Engineer: The site on this alphaproteobacterial creatinine amidohydrolase mixes nonpolar patches with acidic and basic side chains. How does a nanobody cover the one while accommodating the other?

The target sequence is MTNKQRRVWWGDFKAADFASIDPEATIAVIPVAAIEQHGPHLPVSTDLTIMEGILAEVFAQLPENLDARFLPIQAVGKSDEHIHAPGTLSLPANMLVDAWTELGASIARAGIRKFVFVTSHGGNEEVMGIVSRELRVRFGAMSVRSSWGRFGHPDDLYPAREIQLGIHGGDVETSLMLHFRPELVDMAKAQDFTSSFERAESAFDQLRSHGPHGFSWIASDLNPHGVVGNAAVATAEKGRLTATLQAKGFVRLLQDIRKARLADWIV

The starting nanobody is QLQLVESGGGLVQAGGSMRLSCAASGFIGGVIMGWHRQAPGKQRELVAKISGDATSYDDSVKGRFTISRDNTKNTVYLQMNSLKVEDTAVYYCAAQVVRYWGTNRYWGQGTQVTVSS

Here is the predicted structure of the unmutated complex.
Amino acid sequence: MTNKQRRVWWGDFKAADFASIDPEATIAVIPVAAIEQHGPHLPVSTDLTIMEGILAEVFAQLPENLDARFLPIQAVGKSDEHIHAPGTLSLPANMLVDAWTELGASIARAGIRKFVFVTSHGGNEEVMGIVSRELRVRFGAMSVRSSWGRFGHPDDLYPAREIQLGIHGGDVETSLMLHFRPELVDMAKAQDFTSSFERAESAFDQLRSHGPHGFSWIASDLNPHGVVGNAAVATAEKGRLTATLQAKGFVRLLQDIRKARLADWIV
Amino acid sequence: QLQLVESGGGLVQAGGSMRLSCAASGFIGGVIMGWHRQAPGKQRELVAKISGDATSYDDSVKGRFTISRDNTKNTVYLQMNSLKVEDTAVYYCAAQVVRYWGTNRYWGQGTQVTVSS
Repeated sequence: MTNKQRRVWWGDFKAADFASIDPEATIAVIPVAAIEQHGPHLPVSTDLTIMEGILAEVFAQLPENLDARFLPIQAVGKSDEHIHAPGTLSLPANMLVDAWTELGASIARAGIRKFVFVTSHGGNEEVMGIVSRELRVRFGAMSVRSSWGRFGHPDDLYPAREIQLGIHGGDVETSLMLHFRPELVDMAKAQDFTSSFERAESAFDQLRSHGPHGFSWIASDLNPHGVVGNAAVATAEKGRLTATLQAKGFVRLLQDIRKARLADWIV
Repeated sequence: QLQLVESGGGLVQAGGSMRLSCAASGFIGGVIMGWHRQAPGKQRELVAKISGDATSYDDSVKGRFTISRDNTKNTVYLQMNSLKVEDTAVYYCAAQVVRYWGTNRYWGQGTQVTVSS
């Protein structure tokens, strides 16, 4: 009666476990990450490692009655802004759109109509957007686009400027890596990696390096180390608190998706 | 390879308390740590798990058992209060390390907990 171990990975289910899918109940989660340069202090697996670590905290707290089935993490994504650095792996956008859409088609063949893409890497978001819409169009699915950063950050842990401008290999990501895999972090090489575009608000009325009118940079345009943010002040404790908030937020998103009735929102 | 060593088991009277410890050979931040138990003739069952601040418990132990961790010592604890004879089992520490292709699982050797009436 109580000898159950919660299955979370798609691959741990047997074929019969897909024979009678309730499209209102089962959620397919498609985690997408990246292998790309993260400066002198972080491994190229940073986005992948962050995905693994936050998912562990999600798995530890999933409600028993929430049927969420996680695809294998897509370890390589779209990292063109980092392609000039050795060790960066990037797939073309058209290839990723086709591949992730076909994963979605395979999921839909089992009768699943609720999808969540969650990324640990900002460069995936445009591809996710195209794919997510395609799944809505082709299968009438509720297809949700998510990222860990969209759940926010604990109050007072990071300066507002760090949240706005520390977009790659800075305080947040370095803190998460210190929490998840400190042996892969070289804090002796962590710096306050300032952006050449740090004062865009005082220099330009509308133009930014990110946000609603951001230009398409490569990482070396912003900083010669290819990173932006104050990595020198990162701590494992900040990483722990950040991961807790973001994992909890994602569980709440899954609960929202579970209760959303397809007939009410997908007409 | 992550190695896990349990300690703290033994004989305790019903209604009593006991704390189990699990020392890990490496850093356990970002790892799902848990306790399982196996009574004679029964299958191994999950008791409690923790990752970061997130915890969950089997219904049979909610309110009586508390899982916690000390990352500076790479140690996970199970505080067991209001023990019942039905809690008699070998208790195993488990680690689940999430990888992009799945989860690797590691087990300790187990520690016996015997609750006498």

Analyst: A series of variants offers clues, though all structures and binding effects here are computed, not measured. Numbering runs sequentially along each chain, without an antibody scheme.

Engineer: In the binder's CDR2, Ser51 rests against target Glu57, and Gly52 grazes it. What does arginine in place of both do?

Analyst: Predicted binding is reduced, so the starting design remains the current lead. No reliable pose emerges; two long side chains may not fit against this helix.

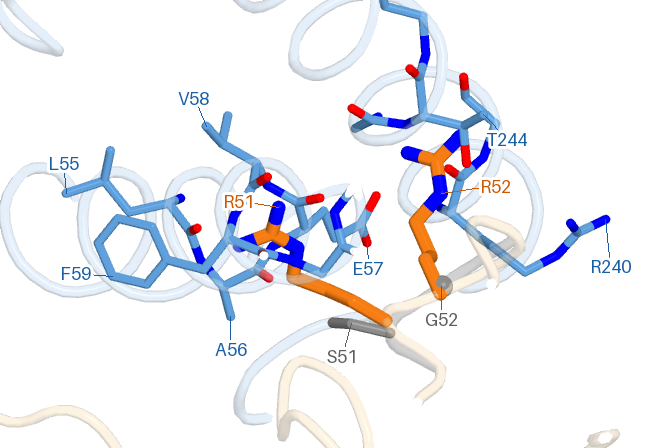
Arginines in place of Ser51 and Gly52, overlaid on the earlier pose near target Glu57 and Arg240, with old side chains gray, new ones orange and target residues blue. Dashes in these pictures mark polar contacts in a single prediction; the text counts only contacts that most of the models share.

Engineer: And alanine in place of Ser51, against that same glutamate?

Analyst: That ranks far better and becomes the current lead. Ala51 still meets target Glu57, while binder Asp53 gains a hydrogen bond to target Thr244 and binder Gln43 reaches target Met1. A methyl group probably suits a tight space where a hydroxyl would shed water without compensation.

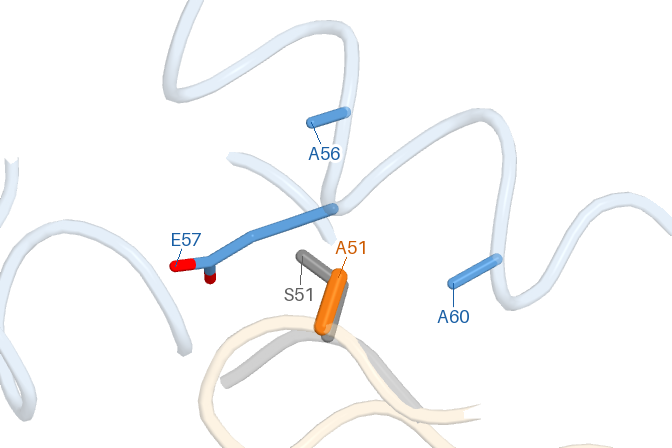
Alanine in place of Ser51, beside target Ala56, Glu57 and Ala60.

Engineer: In CDR3, what about aspartate in place of Gln96, which brushes target Gln5?

Analyst: The change is predicted to be neutral and is not kept. Asp96 hydrogen-bonds to Gln5, while binder Gln43 loses target Met1. An added hydrogen bond need not bring a net gain.

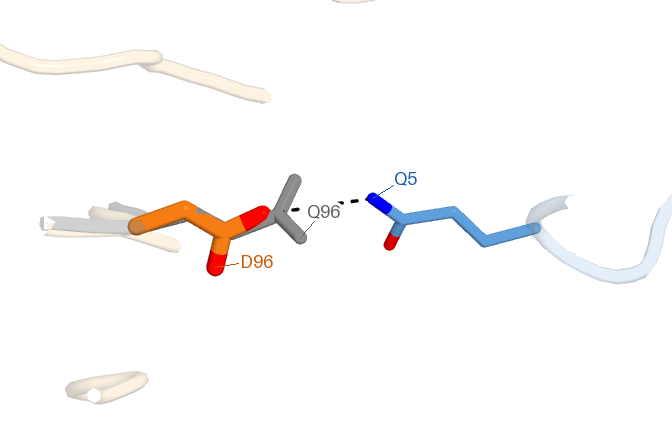
Aspartate in place of Gln96, near target Gln5.

Engineer: CDR1's Phe27 lies against target Pro182. How does isoleucine in its place fare?

Analyst: It scores below the current lead. Ile27 keeps the proline contact, though binder Gln43 again loses target Met1. A flat aromatic ring may cover proline better than a branched chain does.

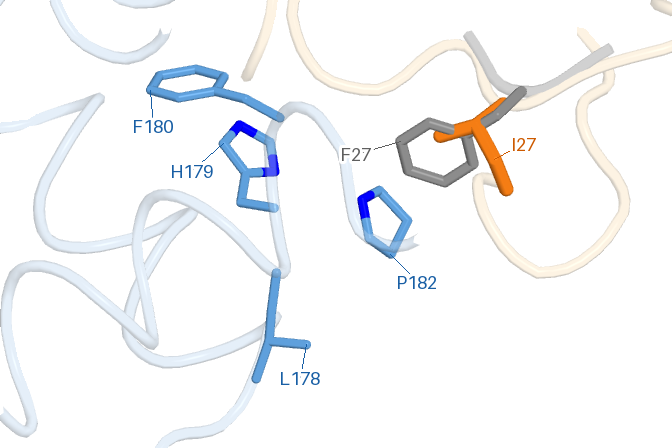
Isoleucine in place of Phe27, near target His179 and Pro182.

Engineer: Consider leucine in place of Ala51 and serine in place of Gly52. The alanine contacts target Glu57; the glycine skims target Glu57 and His179.

Analyst: Predicted binding is greatly reduced, and the binder cannot be placed with confidence. Crowding is plausible, but either change could be responsible.

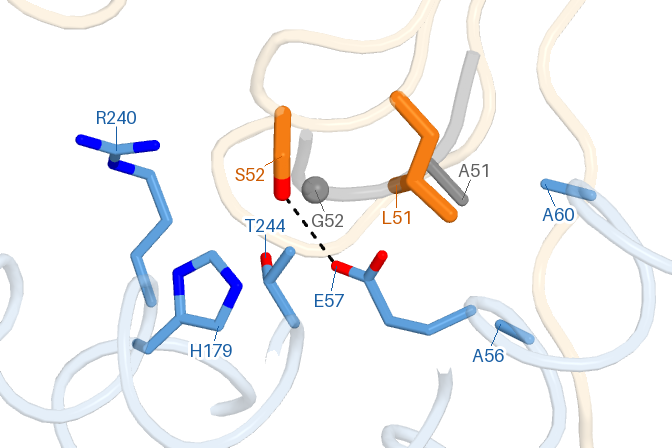
Leucine in place of Ala51 and serine in place of Gly52, near target Glu57, His179 and Arg240.

Engineer: What of alanine in place of Gly30 with glycine in place of Tyr100? Gly30 lightly touches target Ala56, His179 and Phe180. Tyr100, in CDR3, lies against target Leu48, Ile73 and Ala75, and its backbone hydrogen-bonds to target Glu52 and Ile73.

Analyst: The pair ranks worse. Ala30 settles against target Phe180, and Gly100 retains both backbone bonds, but the tyrosine's packing disappears, as does binder Gln43's contact with target Met1. Losing the ring may outweigh anything the methyl adds.

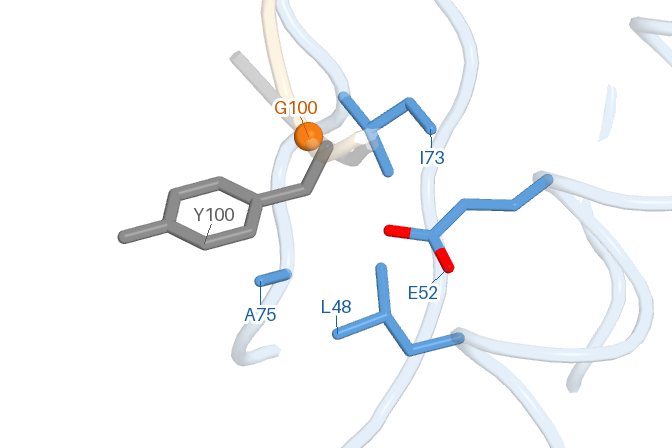
Glycine in place of Tyr100, with target Leu48, Glu52, Ile73 and Ala75.

Engineer: Suppose there is leucine in place of that same Tyr100, and also in place of Ile50, which just reaches target Ala60.

Analyst: This variant is far inferior by the score. It has no dependable pose, so contacts cannot explain the drop. Keeping both positions hydrophobic is apparently not enough.

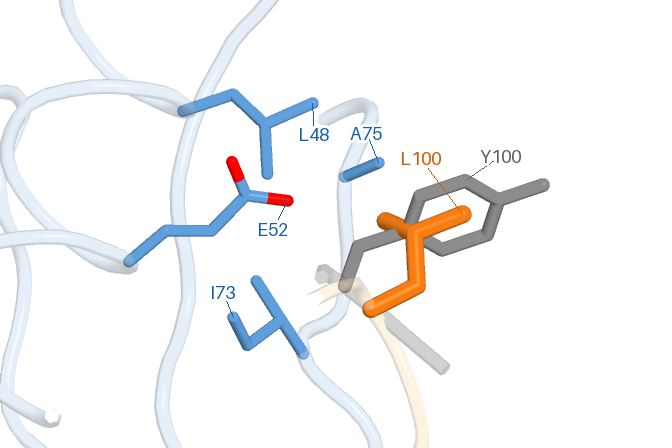
Leucine in place of Tyr100, near target Leu48, Ile73 and Ala75.

Engineer: Binder Asp58 forms a salt bridge with target Lys4, while binder Arg99 sits near the like charge of target Arg181. What about asparagine in place of Asp58 and glutamine in place of Arg99?

Analyst: Together they are predicted to be deleterious. Asn58 has no stable contact, Gln99 only grazes target Trp9, Glu52 and Ile73, and binder Arg44 picks up target Met1. The lost salt bridge may cost more than easing the repulsion returns.

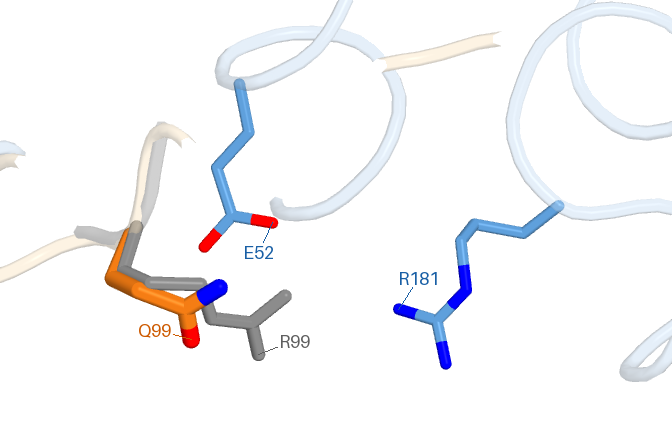
Glutamine in place of Arg99, near target Glu52 and Arg181.

Engineer: Take leucine in place of Ala51, beside target Glu57, and glutamate in place of Asp53. That aspartate nestles against target Arg240 and Thr244, making a salt bridge and a hydrogen bond respectively.

Analyst: The variant scores far below the current lead and yields no trustworthy pose. Both variants containing Leu51 fare badly, which suggests limited room there, although neither isolates it.

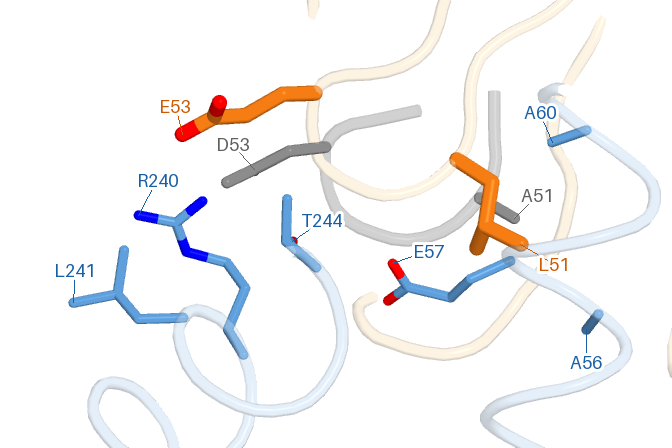
Glutamate in place of Asp53 and leucine in place of Ala51, near target Glu57, Arg240 and Thr244.

Engineer: How about glutamine in place of Gly29, which skims target His179 and Phe180, plus isoleucine in place of Asp58, the partner of target Lys4?

Analyst: Predicted binding is reduced. Gln29 makes only glancing contacts, binder Phe27 loses target Pro182, and Ile58 finds no steady partner. Either the missing salt bridge or the disturbed ring packing could account for it.

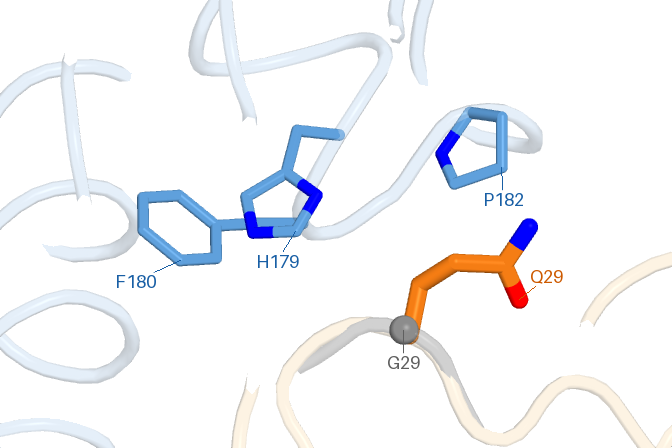
Glutamine in place of Gly29, near target His179, Phe180 and Pro182.

Engineer: What happens with arginine in place of Gly30 and glutamate in place of Ile50? The originals make light contact around target Phe180 and Ala60, respectively.

Analyst: Predicted binding is essentially unchanged, and the current lead stays. Arg30 forms a salt bridge with target Glu52 and leans on target Phe180 and Arg181, while Glu50 still only brushes Ala60. Repulsion from Arg181 may offset the new attraction.

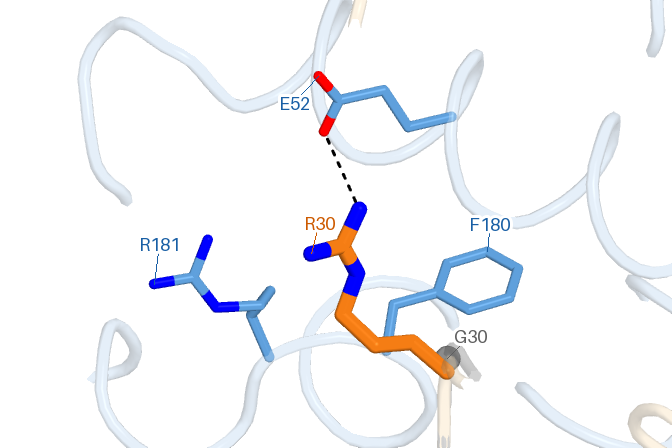
Arginine in place of Gly30, with target Glu52, Phe180 and Arg181.

Engineer: Binder Ser56 hydrogen-bonds to the backbone of target Ala60. What about lysine in its place, with aspartate in place of Gln96 near target Gln5?

Analyst: They rank about level with the current lead and are not retained. Lys56 bonds to the backbone of target Leu62 and contacts target Glu64, but approaches the positive target Arg6. Asp96 hardly touches Gln5, and binder Gln43 loses target Met1. Gains and losses may cancel.

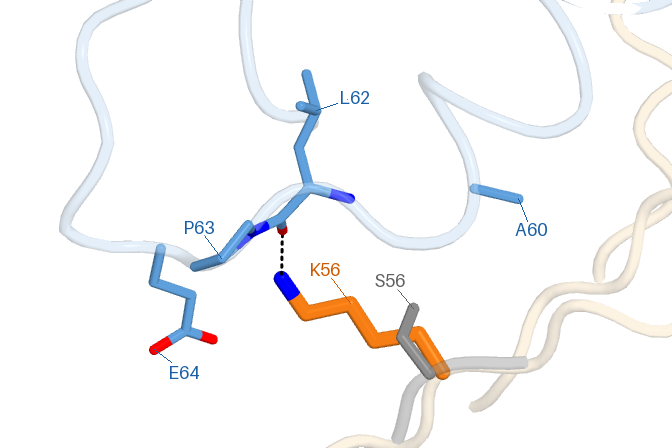
Lysine in place of Ser56, near target Ala60, Leu62 and Glu64.

Engineer: And asparagine in place of that same Ser56, with serine in place of Gly52, which skirts target Glu57 and His179?

Analyst: That ranks far worse. Ser52 hydrogen-bonds to both residues and meets target Arg240, but Asn56 lacks the bond to target Ala60. Binder Asp53 also loses its packing against target Thr244, and binder Gln43 against target Met1. The new bonds may come at the price of displacing CDR2.

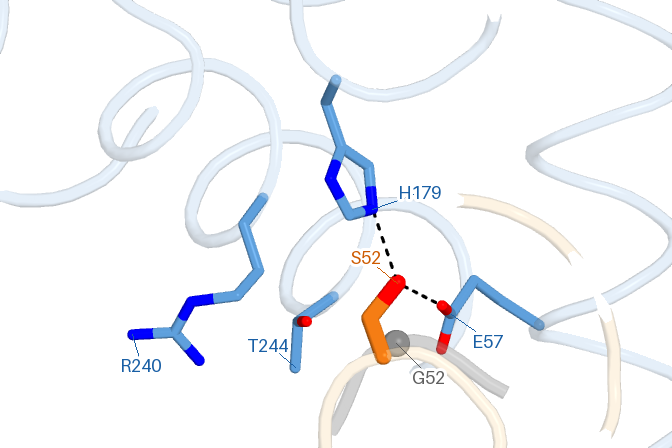
Serine in place of Gly52, among target Glu57, His179, Arg240 and Thr244.

Engineer: What about tyrosine in place of Phe27, on target Pro182, and glutamate in place of Asn104, which has no stable target contact?

Analyst: Predicted binding is improved, making this the current lead. Tyr27 keeps Pro182, rests against target His179 and hydrogen-bonds to its backbone. Retaining the ring while adding a donor plausibly helps. Glu104 has no steady partner, but its contribution cannot be separated.

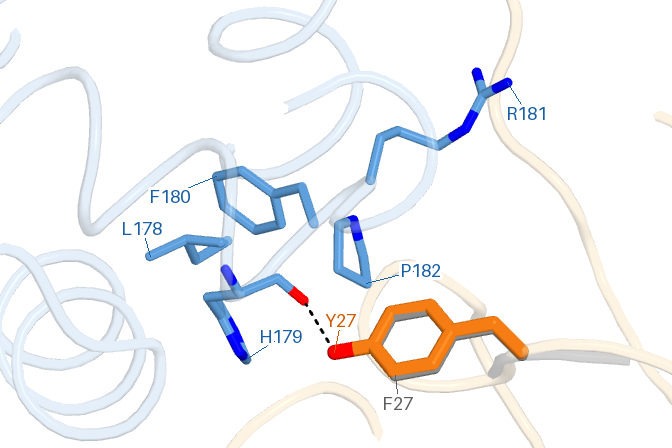
Tyrosine in place of Phe27, beside target His179 and Pro182.

Engineer: How do aspartate in place of Gln96 and glutamate in place of Arg105 fare? Neither original steadily contacts the target in the current lead.

Analyst: The pair scores above it, and both changes are kept. Asp96 hydrogen-bonds to target Gln5, while Glu105 makes no lasting contact. Asp96 alone is neutral in an earlier background, so the contacts do not fully explain the gain; overall charge or loop shape might matter.

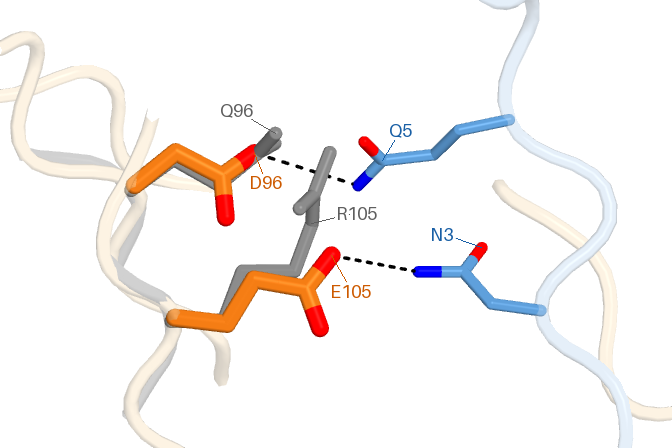
Aspartate in place of Gln96 and glutamate in place of Arg105, with target Asn3 and Gln5.

Engineer: Which design ranks highest overall?

Analyst: The one carrying Tyr27, Ala51, Asp96, Glu104 and Glu105. It ranks far better than the start, and its interface is confidently predicted.

Its sequence is QLQLVESGGGLVQAGGSMRLSCAASGYIGGVIMGWHRQAPGKQRELVAKIAGDATSYDDSVKGRFTISRDNTKNTVYLQMNSLKVEDTAVYYCAADVVRYWGTEEYWGQGTQVTVSS

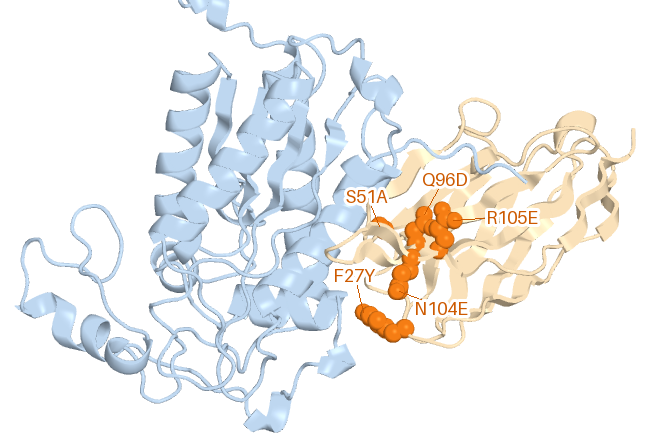
The final complex, with the target pale blue, the binder pale orange and side chains that differ from the start as orange spheres.

Engineer: So what does this target want from a binder?

Analyst: The predictions favor a compact CDR2, with Ala51 against target Glu57, Gly52 beside it, and Asp53 pairing with target Arg240 and Thr244. Binder Lys49 and Ser56 supply hydrogen bonds to the target backbone at Phe59 and Ala60. In CDR1, they favor an aromatic residue at position 27 over target Pro182, with tyrosine also reaching the backbone of target His179.

In CDR3, nonpolar Val98 covers target Trp9, Ala56 and Phe59, Tyr100 provides packing and backbone bonds around target Ile73, and Asp96 and Thr103 hydrogen-bond to target Gln5 and Trp9.

The predictions disfavor enlarging binder positions 51 and 52, removing the ring at 100 or losing the acid at 58, although those cautions all rest on paired changes. New positive charges near the target's arginines show no predicted advantage.